User: The target is chorismate mutase from Pseudomonadota.

Target sequence: MTKPPAKPATPASCRDLDEVRAHIDRLDAEIVALMAERSGYVGEAARFKPSREGVVDRARIEDIITNMRFRAQELGLEPDIAEAVFRRMIDAFIKFEKNEFDRLHEGD

Starting binder: DDEEDEALAALYRFIARFFDRIGRKYIKDREERRKFYRVAYVVHNSLTKEEIEELIDLLKSGDEEGAEARLLELHAEVARKMAQ

This is the structural model for those sequences.
């Protein structure tokens, strides 16, 4: 179970579009860093899968999406945004995990 | 198995859709709605095997109103426990 999220910050009052973009760039860098950490654990998960086909777990995918939708609603983010982004991210990480599975099990 | 995995996936989608609808339609106060979704999160993550089987059976039989009523019962129970 994930830790309760901190209250989302109110956006800083910005004077122009450049200032807005600077905040978005900062946030995007933070998001990519978290995705990098996520990829490390997804790669670790490949060690525990019994087969390449076992990488895909439909119930687990929907579990993640349901949790992220509830978190989004709690934080004031539109849940359809969270779902769209997480489904695409999970699809990309499934592809990555399959490649990691193949690397670990086919002899380098 | 694949049939069991799909039934669980369908239940999770149903839970998300149902609580989203209730929160949007019936809870207008922002802080109360935030609390409602936090409790929904806990309900989703604390379902016992027996509760999951019960909900899946209701959905398979087409008794969506029964599944909805059961989820609201669980929500109320979790809300009481969290208030202690």
């Amino acid at each position: 179970m994930t830790k309760p999220p901190a209250k989302p910050a109110t956006p800083a009052s910005c004077r122009d579009l450049d200032e807005v973009r600077a905040h978005i760039d900062r946030l995007d860098a933070e998001i990519v860093a978290l995705m990098a950490e996520r990829s490390g654990y997804v790669g670790e998960a490949a060690r525990f899968k019994p087969s390449r086909e076992g990488v895909v777990d439909r119930a687990r995918i929907e579990d993640i999406i349901t949790n992220m939708r509830f978190r989004a609603q709690e934080l004031g983010l539109e849940p359809d945004i969270a779902e769209a982004v997480f489904r695409r991210m999970i699809d990309a990480f499934i592809k990555f995990e399959k490649n990691e599975f193949d690397r670990l099990h086919e002899g380098d | 198995d694949d049939e069991e995995d799909e039934a669980l996936a369908a239940l999770y989608r149903f839970i998300a859709r149902f609580f989203d609808r209730i929160g949007r339609k019936y809870i207008k106060d922002r802080e109360e709605r935030r609390k409602f979704y936090r409790v929904a999160y806990v309900v989703h993550n604390s379902l016992t095997k027996e509760e999951i089987e019960e909900l899946i059976d209701l959905l398979k039989s087409g008794d969506e109103e029964g599944a909805e009523a059961r989820l609201l019962e669980l929500h109320a129970e979790v809300a009481r426990k969290m208030a202690q």

Model: Nothing here comes from an assay: every structure and every effect on binding is a model's prediction.

User: For the first round, rate A16P/K35F as a modification to the binder.

Model: Very harmful, the prediction says. Binder A16 rests against target T66, and proline also reaches R69 and F70, while position 35 makes no lasting contact either way. The added contacts don't explain the loss; proline may distort the binder's first helix.

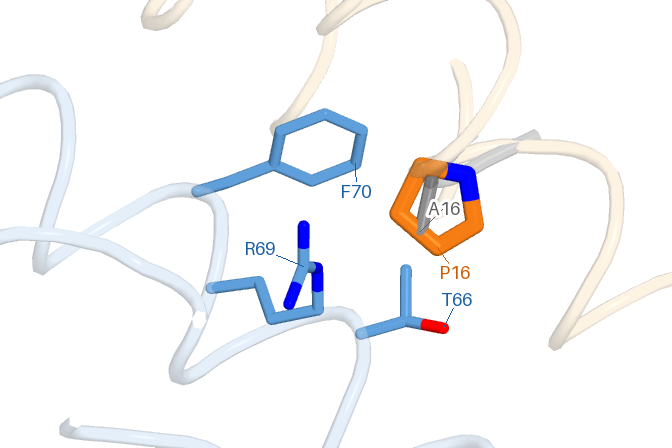
A16P beside target T66, R69 and F70, with the old side chain gray, the new one orange and target residues blue. Here and below, any dashes link polar atoms that lie close in one sampled model; a bond that most other predictions lack is treated as absent in the text.

User: How would binding shift if the binder took on R24N/H44N?

Model: It is predicted to strengthen, making this the new baseline. Position 24 gives up a salt bridge to target E78 and a like-charge encounter with R69, and hydrogen-bonds to Q73 instead. Position 44 stops packing on target D63, T66 and F70, but keeps its hydrogen bond to D63 and adds one to N67. Asparagine's amide, both donor and acceptor, plausibly suits that polar pair, though either substitution could be responsible.

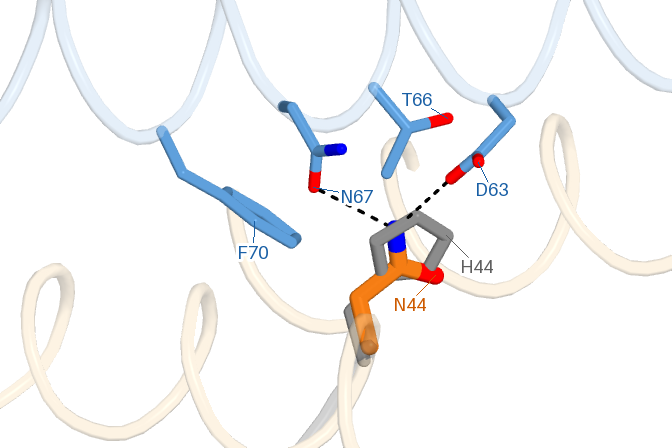
H44N with target D63, T66, N67 and F70.

User: What happens to binding in the Y12H/R34H variant?

Model: It likely drops sharply. Binder Y12 lies across target A59, E62 and D63, and the smaller histidine loses A59. H34 still touches target E74 but lacks arginine's hydrogen bond to its backbone. Both positions may need the longer reach.

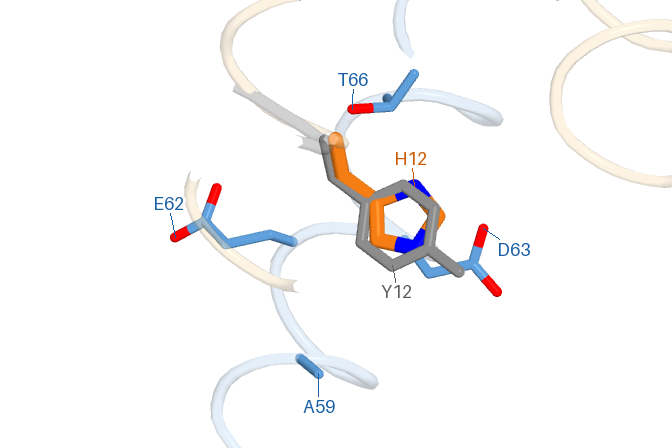
Y12H with target A59, E62, D63 and T66.

User: Rate Y12D/F19L: helps, hurts, or neutral?

Model: It is predicted to hurt badly, and no reliable bound arrangement emerges. Aspartate would replace the binder's Y12 ring with a negative charge beside target E62 and D63, while leucine would remove a ring that lies against target F70. Repulsion and lost packing are both plausible.

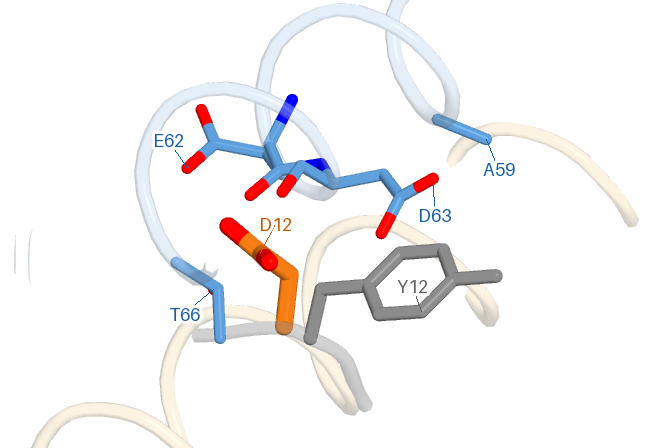
Y12D, overlaid on the earlier design's pose, with target A59, E62, D63 and T66.

User: Does D20E/Y37F tend to improve or spoil binding?

Model: It improves predicted binding and becomes the baseline. Binder E20 keeps the salt bridge to target R69, and its longer chain now packs there too. F37 stays against target F70 and Q73 without tyrosine's hydrogen bond to Q73, suggesting that the ring matters more than the hydroxyl. The gain belongs to the pair and comes despite binder R38 losing its salt bridge to target E74.

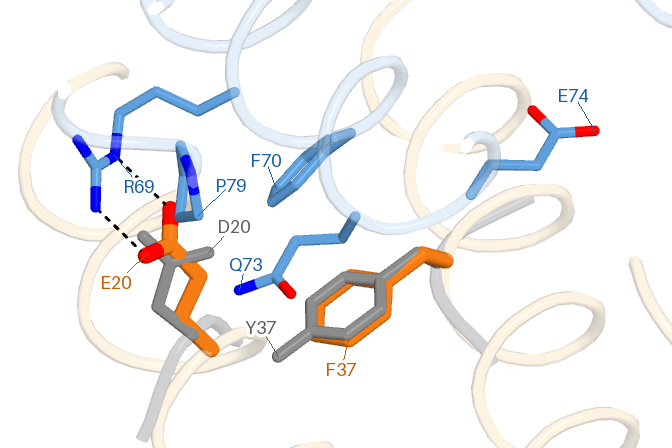
Y37F and D20E with target R69, F70, Q73, E74 and P79.

User: Rate R38M/A40W as a change to that baseline.

Model: Most likely very harmful, with no dependable placement on the target. Binder R38 had contacted target P4 and E74, and A40 had fitted against F70. Tryptophan may be too bulky there, and methionine removes a positive charge near the acidic E74.

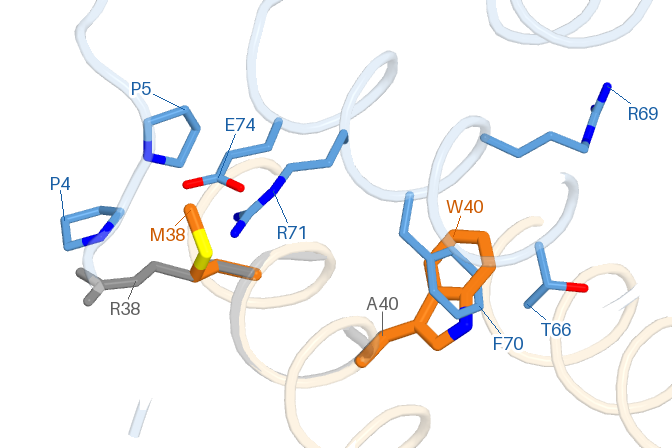
R38M and A40W, overlaid on the earlier design's pose, with target P4, P5, T66, R69, F70, R71 and E74.

User: How would binding shift with E6P/F37Q?

Model: It would likely weaken greatly, and the model cannot settle on a complex. Binder E6 only grazes target R58, but F37 covers F70 and Q73. Polar glutamine may cover them poorly, and proline could also disturb the first helix.

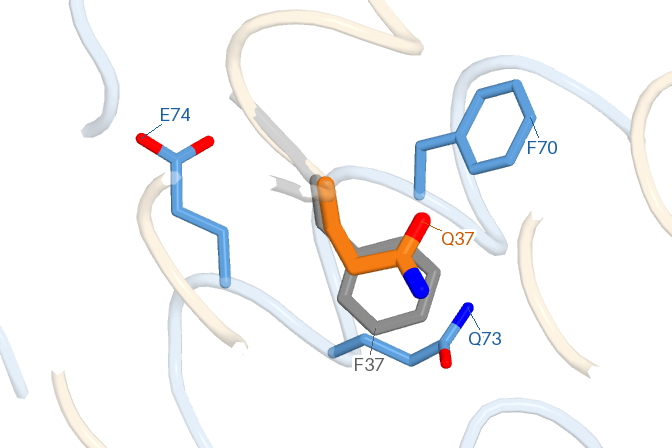
F37Q with target F70, Q73 and E74.

User: What happens to binding with A9K/N24Q?

Model: It likely goes down. Binder A9 touches target E62; lysine also reaches the positively charged R58, and binder D5 loses its hold on target R58 and A59. That hints at crowding near position 9, since position 24 only brushes target Q73 before and after.

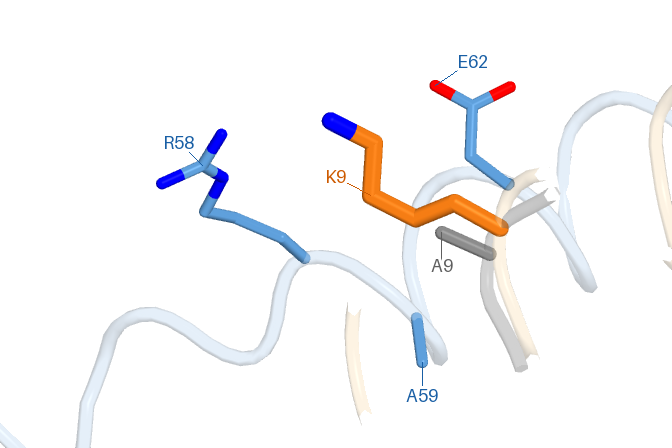
A9K with target R58, A59 and E62.

User: Does F37E/K81R help, hurt, or do neither?

Model: The prediction is that it hurts severely, leaving no trustworthy pose. Binder K81 had no persistent target contact, so suspicion falls on position 37. Glutamate would put a charge against target F70 and near the acidic E74, in place of a nonpolar ring.

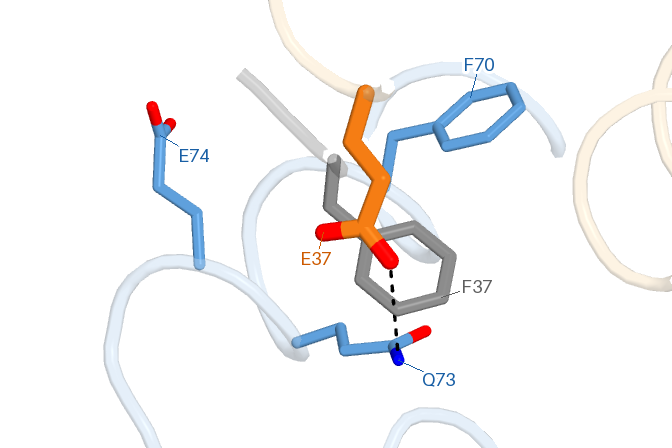
F37E with target F70, Q73 and E74.

User: Would D2N/R13P improve or spoil binding?

Model: Neither, by the prediction, so the baseline stays. Binder position 2 makes no stable contact in either form. P13 still touches target E62 but loses arginine's salt bridge, so that bridge appears dispensable here. The contacts don't explain why a helix proline is tolerated.

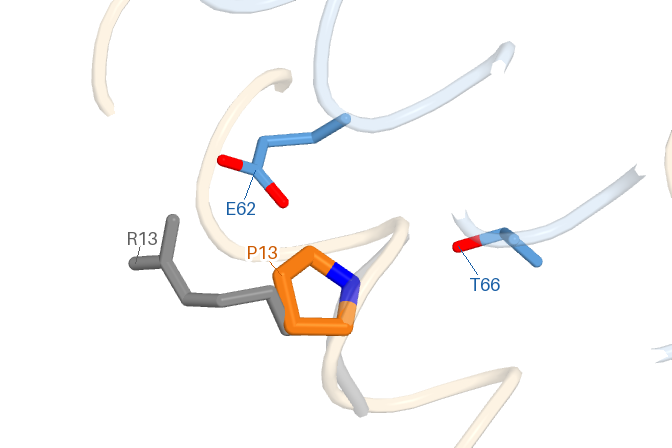
R13P with target E62 and T66.

User: Rate D5E/N24R as a modification.

Model: Neutral, most likely. Binder E5, like D5, packs on target R58 and sits near the like-charged D57, while its hydrogen bond moves from the backbone of A59 to that of R58. R24 forms no lasting contact, where N24 offered little anyway.

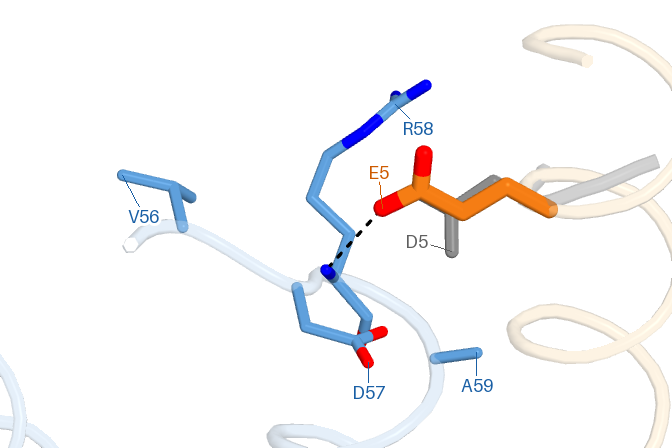
D5E with target V56, D57, R58 and A59.

User: How would binding respond to R13N/I15A?

Model: It would probably weaken. Binder N13 loses the salt bridge and only skims target E62 and T66, while A15 hardly reaches F70, which isoleucine packed against. Since the previous substitution at 13 shed that bridge without apparent cost, lost packing at either position seems the likelier cause.

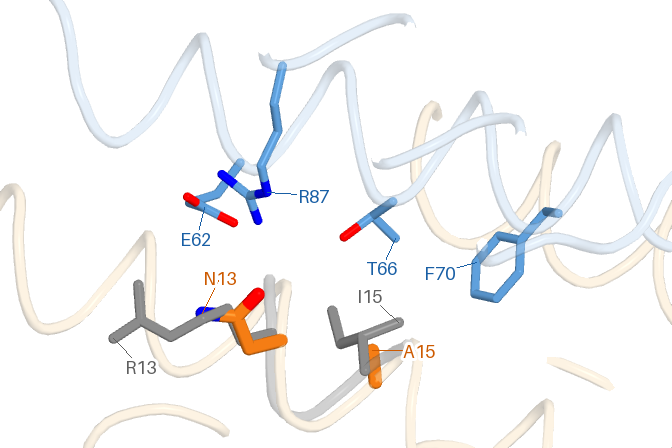
R13N and I15A with target E62, T66, F70 and R87.

User: What happens to binding in the R13D/E20H variant?

Model: It is expected to fall steeply, with no convincing bound structure. Both original binder residues form salt bridges. Aspartate at 13 would face target E62 with the same charge, and histidine at 20 would remove the acidic partner of target R69.

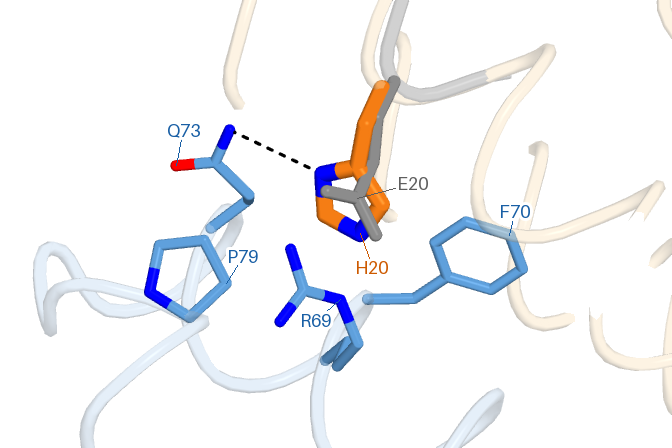
E20H with target R69, F70, Q73 and P79.

User: Rate A9Y/I15V: helps, hurts, or neutral?

Model: It hurts heavily in the prediction. Binder Y9 still touches target E62 and V15 still touches F70, but D5 slips off target R58 and A59, and Y12 off A59. As with lysine, bulk at position 9 may push this end of the helix away, though valine's shorter reach could contribute.

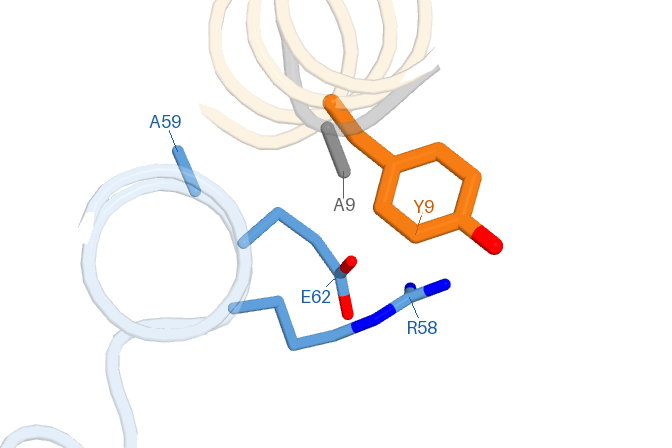
A9Y with target R58, A59 and E62.

User: Does A40M/Y41W tend to improve or spoil binding?

Model: It is predicted to spoil it badly. Binder M40 keeps alanine's contact with target F70, and W41 keeps tyrosine's contacts with N67 and R71 while adding T2. The contacts give no clear reason, though two larger neighbors may fit poorly.

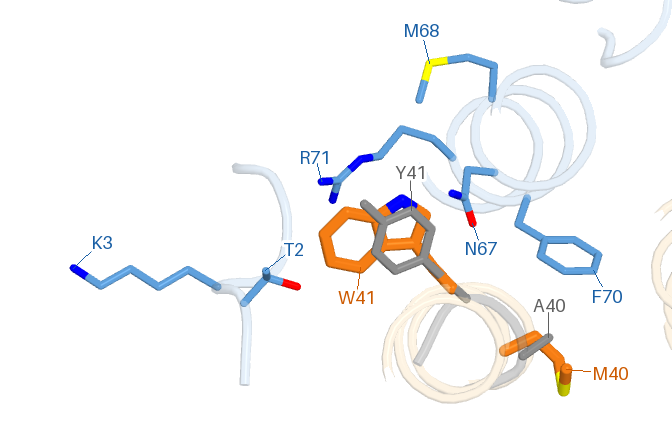
Y41W and A40M with target T2, K3, N67, M68, F70 and R71.

User: Rate E6D/A16L as a modification.

Model: Probably neutral, leaving the baseline in place. Binder D6 gains a salt bridge to target R58, and L16 extends from T66 to R69 and F70, while binder E20 stops packing on R69. Proline touched the same target residues as leucine, so its round probably failed to benefit because of backbone strain or the accompanying K35F.

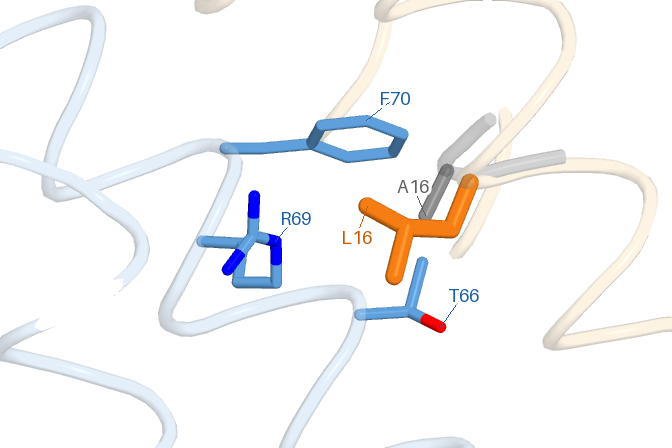
A16L with target T66, R69 and F70.

User: Which design comes out best, and what does this target want?

Model: The best predicted binder carries D20E/R24N/Y37F/H44N and has a confidently modelled interface.

Final sequence: DDEEDEALAALYRFIARFFERIGNKYIKDREERRKFFRVAYVVNNSLTKEEIEELIDLLKSGDEEGAEARLLELHAEVARKMAQ

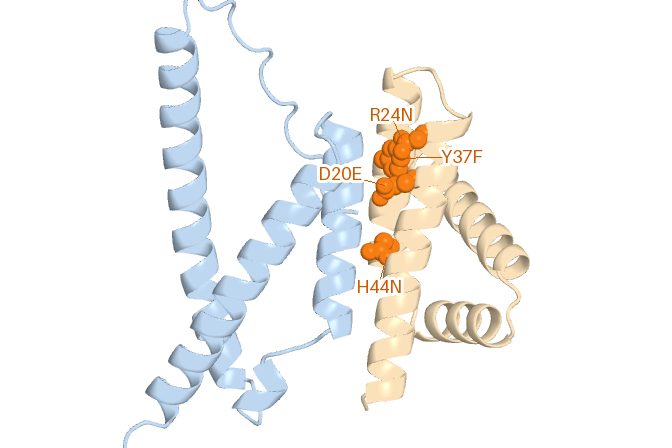
The final complex, with the target pale blue, the binder pale orange and side chains that differ from the start as orange spheres.

The predictions favor a nonpolar cradle around target F70, built from binder I15, F19, F37 and a small A40. Beside it, they favor glutamate at binder position 20 for target R69, and asparagines at 44 and 45 for the polar D63 and N67. Binder Y12 spans target A59, E62 and D63, with a small A9 nearby. Binder Y41 lies on target N67 and R71, while R34 and R38 meet E74.

They disfavor bulk at binder positions 9 and 40, polar replacements for the ring at 37, shorter side chains at 12 and 15, acids facing target E62, and proline at 16. Binder positions 2, 5 and 24 look more forgiving. Because substitutions come in pairs, each preference is an inference, and extra contacts alone do not ensure better predicted binding.